Designing a minibinder against a Rieske domain

How can a small helical protein grip a surface of strands and loops where charged groups, exposed backbone and ring-shaped side chains lie close together? Polar groups need partners to replace the water they lose, while rings need surfaces that fit against them. This is the problem posed by a site on a Rieske domain-containing protein from a Marinimicrobia bacterium.

Target sequence: MTNWTKLTDCRNLPVQQGRVVVVNEKPIAVFNIDGEFTAMDNRCPHRGGSLGDGEIEGEIVTCPWHGWQFNCRTGRAVENSSITVPTFPVDVRPDGLFVRID

Starting binder, 83 residues: GPLLTRDEALAGHLAIARENVEIIKAFRRGDISLEEALRRGERLLRVLEDVARRAPKTPEMREMFARQRANIRMAMALMALGQ

Predicted complex (target, then binder):
């Protein structure tokens, strides 16, 4: 049993955009930040907004519901660094992107 | 209006997303009233429907704009509920 799951169709994600991908029934936000792929829990901790649908500026995503902002690389909330969205490692392989959800 | 290429529709989608965030931020900063935030949200939804109507007719484009519509409506509802 491997801890890595392939992210179907995420290799074509344009720079500075995000996408929601369901991995083992868990929605994951995947971002392409300056050519680096990052992943974190899709659920905004405030009220559950979809972070993968958020607006991105630099490496910051803004939740489309309440405007809370999170760093796409670290998952930390901009206004309150004690609030963190779980992040997951992404491995770029010749055949695609892989994520480890524990 | 004129039909859009995929890239033009995507640019419209991103501009709409940016404006949604600007409305939310302006409201939470106290820069605009709830009434004004909701008026701007309604205008934004009309812009979204125009862009979506002119976009390529693909499942991907339709789903992208449908999710965006739902997110904008949720943001407006949460502002109206004081949440």
């Amino acid at each position: 049993m491997t801890n890595w799951t392939k992210l179907t169709d995420c290799r074509n994600l344009p720079v500075q955009q995000g996408r929601v991908v369901v991995v083992n029934e868990k929605p994951i936000a995947v971002f392409n930040i300056d050519g680096e792929f990052t992943a974190m829990d899709n659920r905004c901790p405030h009220r559950g907004g979809s972070l993968g649908d958020g607006e991105i500026e630099g490496e910051i995503v803004t939740c489309p519901w309440h405007g809370w902002q999170f760093n796409c690389r670290t998952g930390r909330a901009v206004e309150n660094s004690s609030i963190t969205v779980p992040t997951f490692p992404v491995d770029v392989r010749p055949d695609g992107l892989f994520v480890r959800i524990d | 209006g004129p039909l859009l290429t995929r890239d033009e529709a995507l640019a419209g989608h991103l501009a709409i997303a940016r404006e949604n965030v600007e409305i939310i931020k302006a409201f939470r900063r106290g820069d605009i009233s709830l009434e004004e935030a909701l008026r701007r949200g309604e205008r934004l939804l009309r812009v979204l429907e125009d862009v979506a109507r002119r976009a390529p007719k693909t499942p991907e484009m339709r789903e992208m704009f449908a999710r965006q519509r739902a997110n904008i409506r949720m943001a407006m509802a949460l502002m109206a509920l004081g949440q």

All structures here are models, and the effects on binding are estimates that no experiment has tested.

At the start, the binder's first helix runs past target E55, T62, P64 and H66, while its third helix meets target D53, W65 and H66. Each round makes one or more swaps in the baseline, the best design so far, and is compared with it.

1. What does N71H do in the binder's third helix? Predicted affinity stays about the same. N71 hydrogen bonds to target D53 and W65 and rests against P64 and W65. Histidine keeps all of this and also leans on D53. Its ring, like an amide, can donate and accept hydrogen bonds, which probably lets it stand in. The baseline keeps N71.

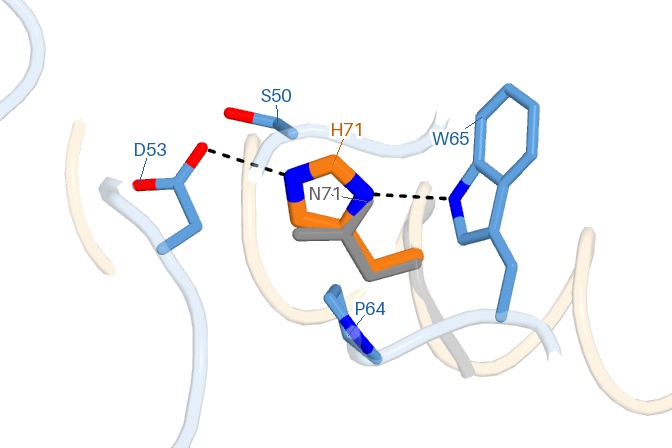
N71H beside target S50, D53, P64 and W65, with the old side chain gray, the new one orange and target residues blue. In every panel, a dashed line is a polar contact in that particular model; the description keeps to bonds found in a majority of the models.

2. How does the binder respond to R28K, M74L and Q83R together? The swaps are predicted to destabilize the complex severely, and all are dropped. In the baseline, R28 and Q83 hydrogen bond to target H66, Q83 also bonds to R47, and M74 lies against W65. The variant has no reliable modelled placement, so its contacts are unknown and no single swap can be blamed.

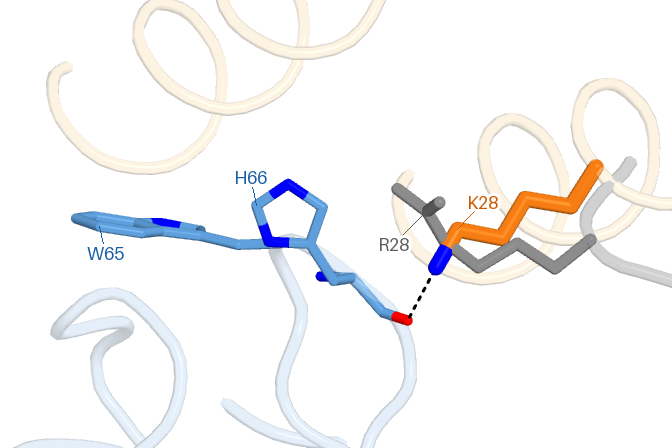
R28K with target W65 and H66.

3. What follows from A75D, also in the third helix? Predicted affinity falls sharply, so alanine stays. Its methyl group sits against target W65, whereas the aspartate variant cannot be positioned with confidence. A larger, charged group pressed against tryptophan would probably lose water without gaining a partner.

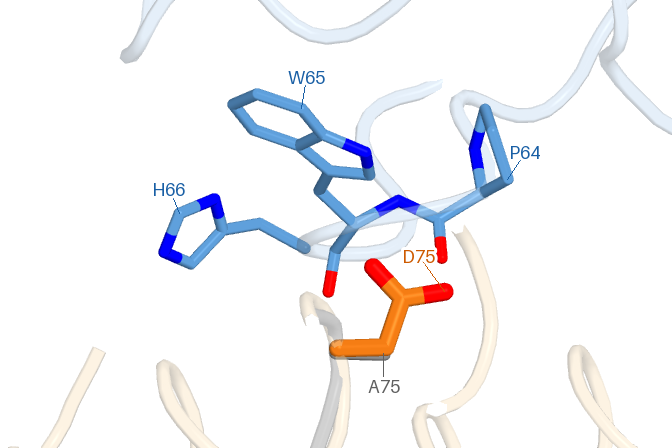
A75D, laid onto the earlier design's pose, near target P64, W65 and H66.

4. Where does N71M leave the binder? The modelled interaction gets much weaker, and the swap is discarded. No dependable binding arrangement emerges. Methionine cannot reproduce the hydrogen bonds to target D53 and W65 that both asparagine and histidine make, suggesting that this position needs polar chemistry.

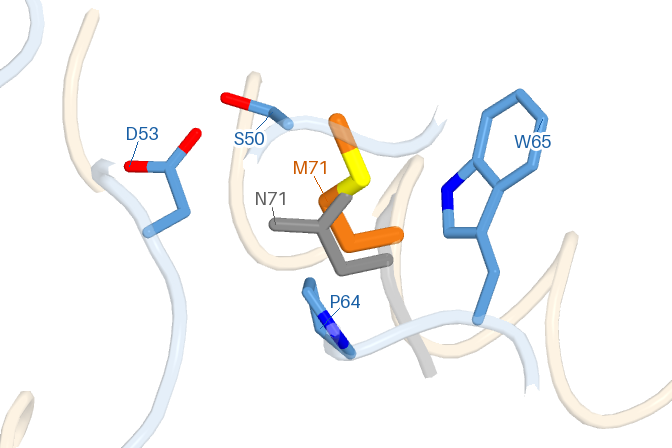
N71M among target S50, D53, P64 and W65.

5. What is the effect of I24R in the first helix? It is predicted to diminish binding and is not kept. Arginine still lies against target H66, as isoleucine does, and adds a hydrogen bond to the W65 backbone. However, the binder shifts. Salt bridges form with target E57 and E79, but binder N20 loses its bond to P64, and R67 and N71 lose theirs to D53. The long side chain seems to trade established contacts for less useful ones.

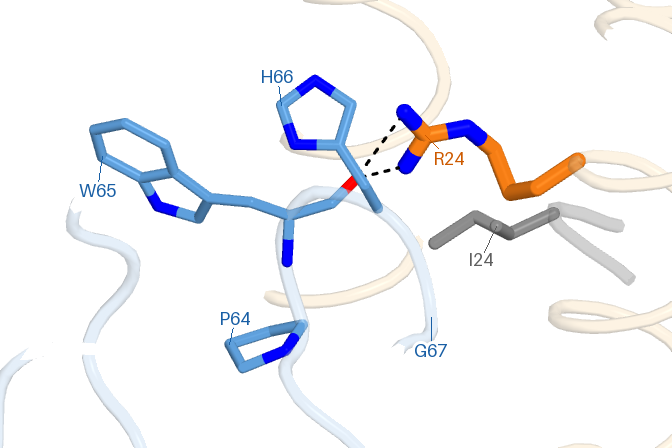
I24R alongside target P64, W65, H66 and G67.

6. How does R18Q fare on the same helix? Predicted affinity drops steeply, and R18 remains. Both side chains rest on target E55, but glutamine lacks a positive charge to complement that acid. Elsewhere, binder I24 gains contact with P64, while binder R6 approaches the like charge of target R19. Electrostatics may contribute, though the contacts do not fully explain so large a loss.

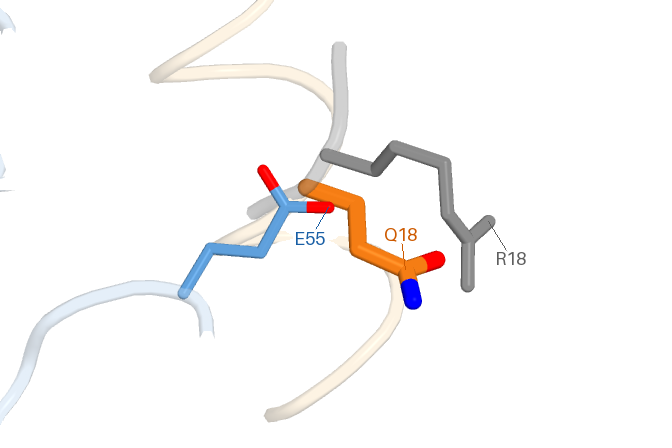
R18Q next to target E55.

7. What happens with K25H, farther along the first helix? The swap is predicted to boost binding and enters the baseline. Lysine only grazes target Q69. Histidine settles against G67 and Q69 and hydrogen bonds to the G67 backbone. Glycine leaves its backbone accessible, which plausibly suits a compact polar ring better than a flexible lysine.

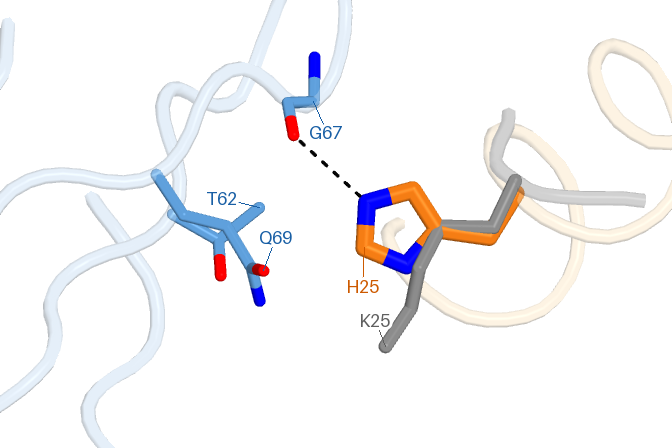
K25H with target T62, G67 and Q69.

8. What comes of reversing a binder charge with R28E? The modelled interaction is essentially unchanged, and the baseline stands. Arginine lies against target H66 and hydrogen bonds to its backbone, while glutamate hardly reaches it. Neither that bond nor the positive charge appears to be essential.

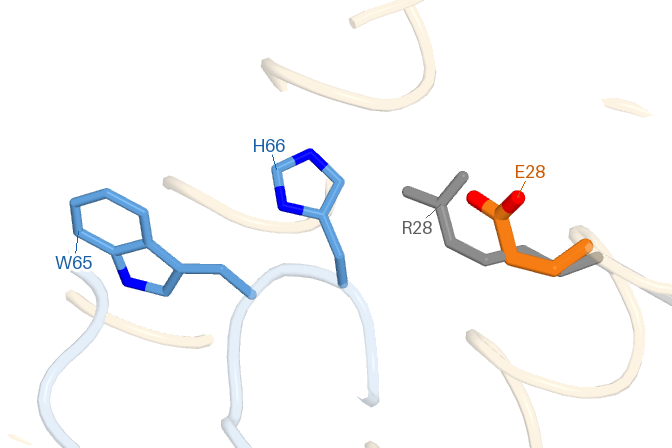
R28E near target W65 and H66.

9. How does M74Y affect the complex? It is predicted to destabilize it greatly, so methionine is retained. M74 rests on target W65, but tyrosine finds no lasting contact and the binder moves. Binder N20 loses its bond to P64, R67 loses its salt bridge to D53, and N71 switches to the D53 backbone. A new bond from R67 to target Q17 does not compensate. A rigid ring may fit poorly where methionine can bend.

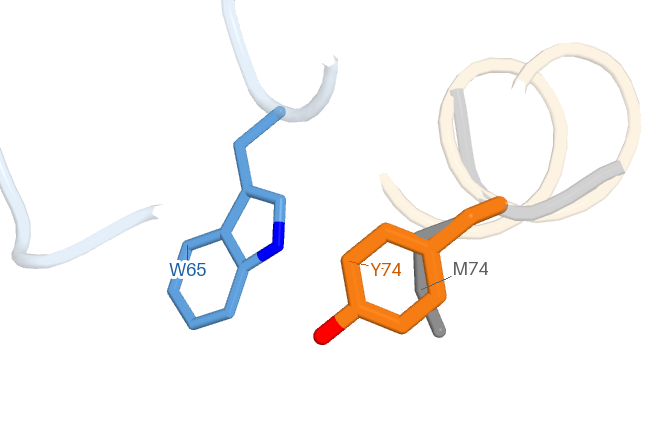
M74Y and target W65, with the old binder laid onto the new pose.

10. What does the binder make of N20H? Predicted affinity rises, and H20 joins H25 in the baseline. Histidine preserves asparagine's hydrogen bond to the target P64 backbone and adds contact with the proline itself. That extra surface probably accounts for the gain, which comes even though binder R28 loses its bond to H66 and Q83 its bond to R47.

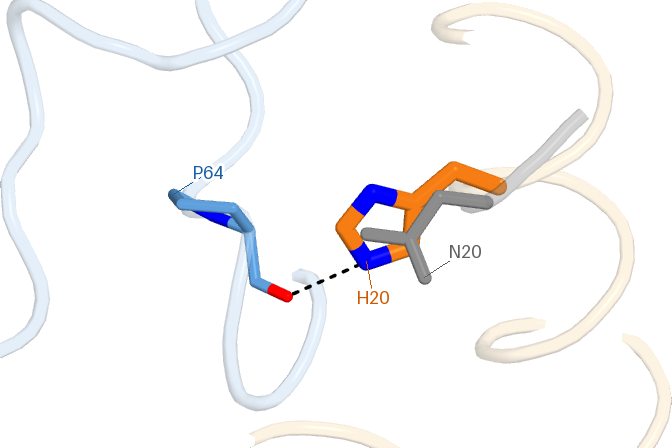
N20H beside target P64.

11. What do A17G, I24V and M74Y do in combination? The modelled interaction becomes far weaker, and none is adopted. Glycine retains little of alanine's contact with target E55, while valine still meets H66. Tyrosine does rest on W65 this time, but binder A75 no longer does. Round 9 makes M74Y a suspect, although glycine could also loosen the first helix.

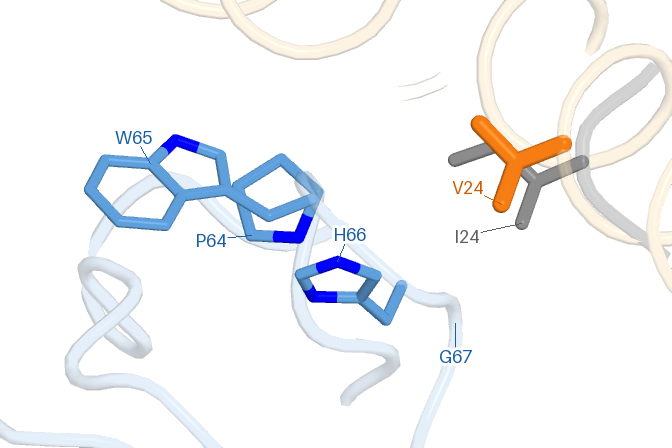
I24V with target P64, W65, H66 and G67.

12. What is the result of R18W, R28L and N71D? Together they are predicted to diminish binding drastically, and the baseline is left alone. In that baseline, R18 forms a salt bridge with target E55, R28 touches H66, and N71 bonds to D53 and W65. The variant yields no trustworthy pose. Removing the charge beside E55 and placing an acid beside D53 are both plausible causes, but this round cannot separate them.

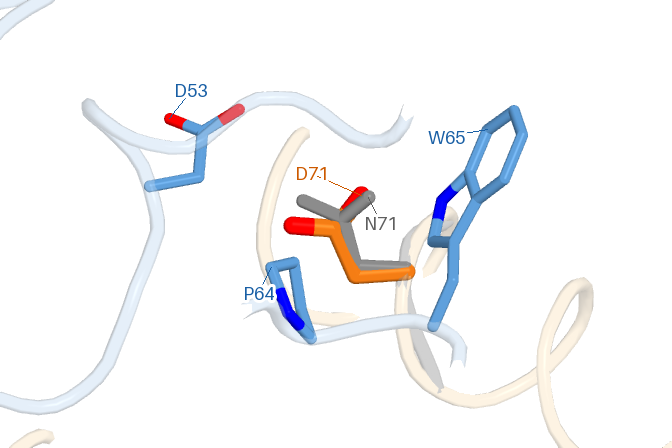
N71D, laid onto the earlier design's pose, near target D53, P64 and W65.

13. What changes with R67M in the third helix? Predicted affinity falls a long way, so arginine stays. R67 rests on target V20 and forms a salt bridge with D53. Methionine keeps neither interaction and merely brushes D53. Binder R28 regains its bond to H66, yet the lost charge pair seems to matter much more.

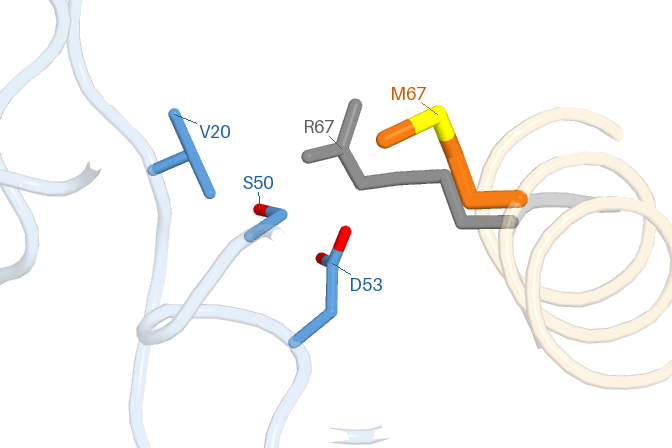
R67M with target V20, S50 and D53.

14. What does I24V do by itself? Predicted affinity holds roughly steady, and the baseline keeps isoleucine. Both branched, nonpolar side chains lie against target H66. The position thus seems to accept a slightly smaller group more readily than a long, charged one, and valine alone is unlikely to explain round 11.

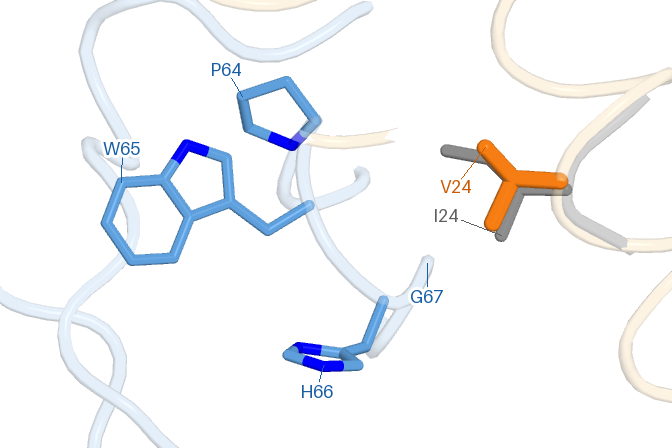
I24V beside target P64, W65, H66 and G67.

15. How do A17K, H20N and H25K work out together? The modelled interaction gets weaker, and the set is rejected. K17 extends alanine's contact with target E55 to D53 and G54. N20 keeps the backbone bond to P64 but loses the ring's packing, while K25 exchanges G67 and Q69 for a salt bridge with E57. Undoing both earlier histidine gains is the likely cost, leaving the contribution of K17 unclear.

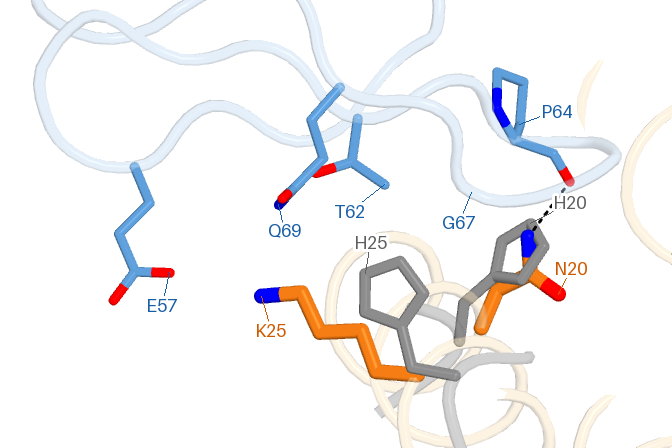
H25K and H20N with target E57, T62, P64, G67 and Q69.

16. What happens when L10I, A17K and L78Y are combined? They are predicted to stabilize the complex, and all three enter the baseline. Where alanine just rests on target E55, K17 lies along G54 and E55 and hydrogen bonds to the backbone of D53 and G54. Y78 covers W65 and H66, as leucine does, and position 10 only skims target Q17 before and after. Lysine's new bonds are an appealing explanation, but no swap here is tested alone.

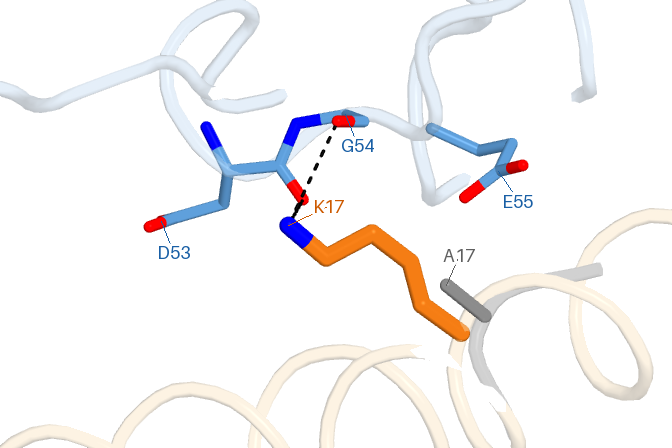
A17K alongside target D53, G54 and E55.

17. How does Q83L play out at the binder's C-terminus? The modelled interaction is about as strong as before, so Q83 stays. The hydrogen bond to target H66 survives because it uses the binder's backbone. L83 and Y78 both gain contact with target R47, apparently to little benefit.

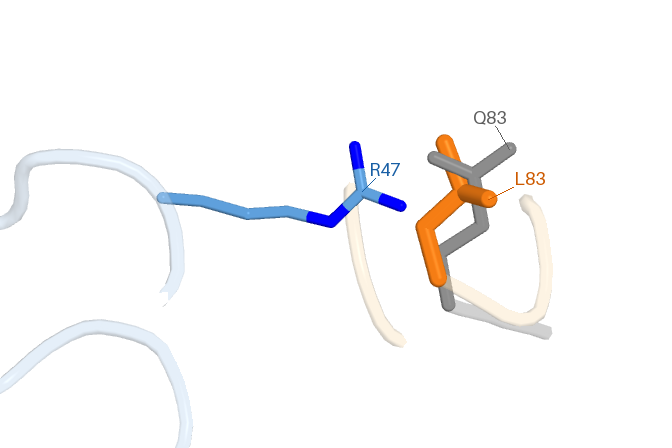
Q83L next to target R47.

18. What effect does R28N have? Predicted affinity barely moves, and arginine is kept. Asparagine replaces arginine's packing on target H66 with a hydrogen bond to its backbone, while binder H25 stops resting on G67. As in round 8, position 28 appears tolerant.

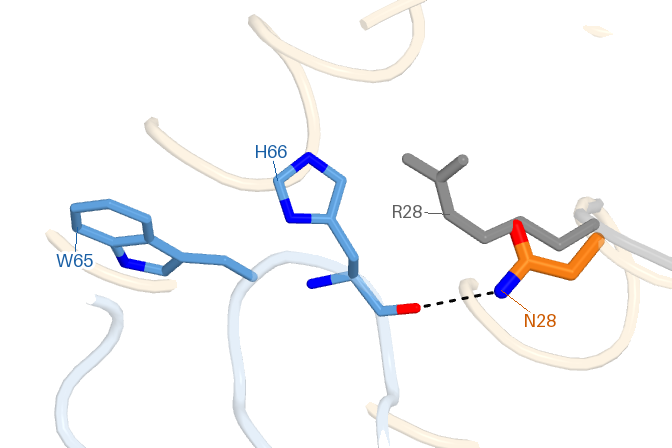
R28N with target W65 and H66.

The best design is the baseline from round 16, carrying L10I, A17K, N20H, K25H and L78Y. Its interface is modelled with confidence, and its predicted affinity is far above that of the starting binder.

Final sequence: GPLLTRDEAIAGHLAIKREHVEIIHAFRRGDISLEEALRRGERLLRVLEDVARRAPKTPEMREMFARQRANIRMAMAYMALGQ

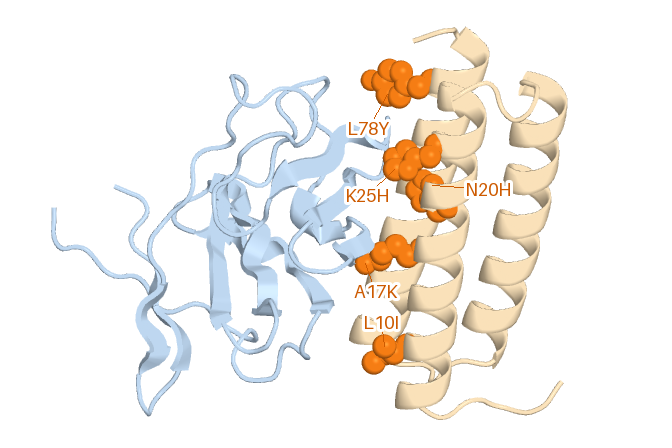
The whole final complex, with the target pale blue, the binder pale orange and side chains that differ from the start as orange spheres.

What does this target want from a binder? At its acidic patch, the predictions favor arginine at binder position 67 for target D53 and at 18 beside E55, plus asparagine or histidine at 71 to hydrogen bond with D53 and W65. Along the exposed target backbone, they favor histidines at binder positions 20 and 25, which both bond to and lie against P64 and G67, respectively. Lysine at 17 also reaches backbone, though its benefit is seen only in combination.

Around target W65 and H66, the models favor closely fitting, largely nonpolar binder residues: isoleucine or valine at 24, methionine at 74, alanine at 75, and tyrosine or leucine at 78. Binder V21 rests on target E55 and T62 but is never varied, while positions 28 and 83 allow some freedom. The predictions argue against neutralizing binder R18 or R67, removing the polar group at 71, and placing arginine at 24, tyrosine at 74 or aspartate at 75.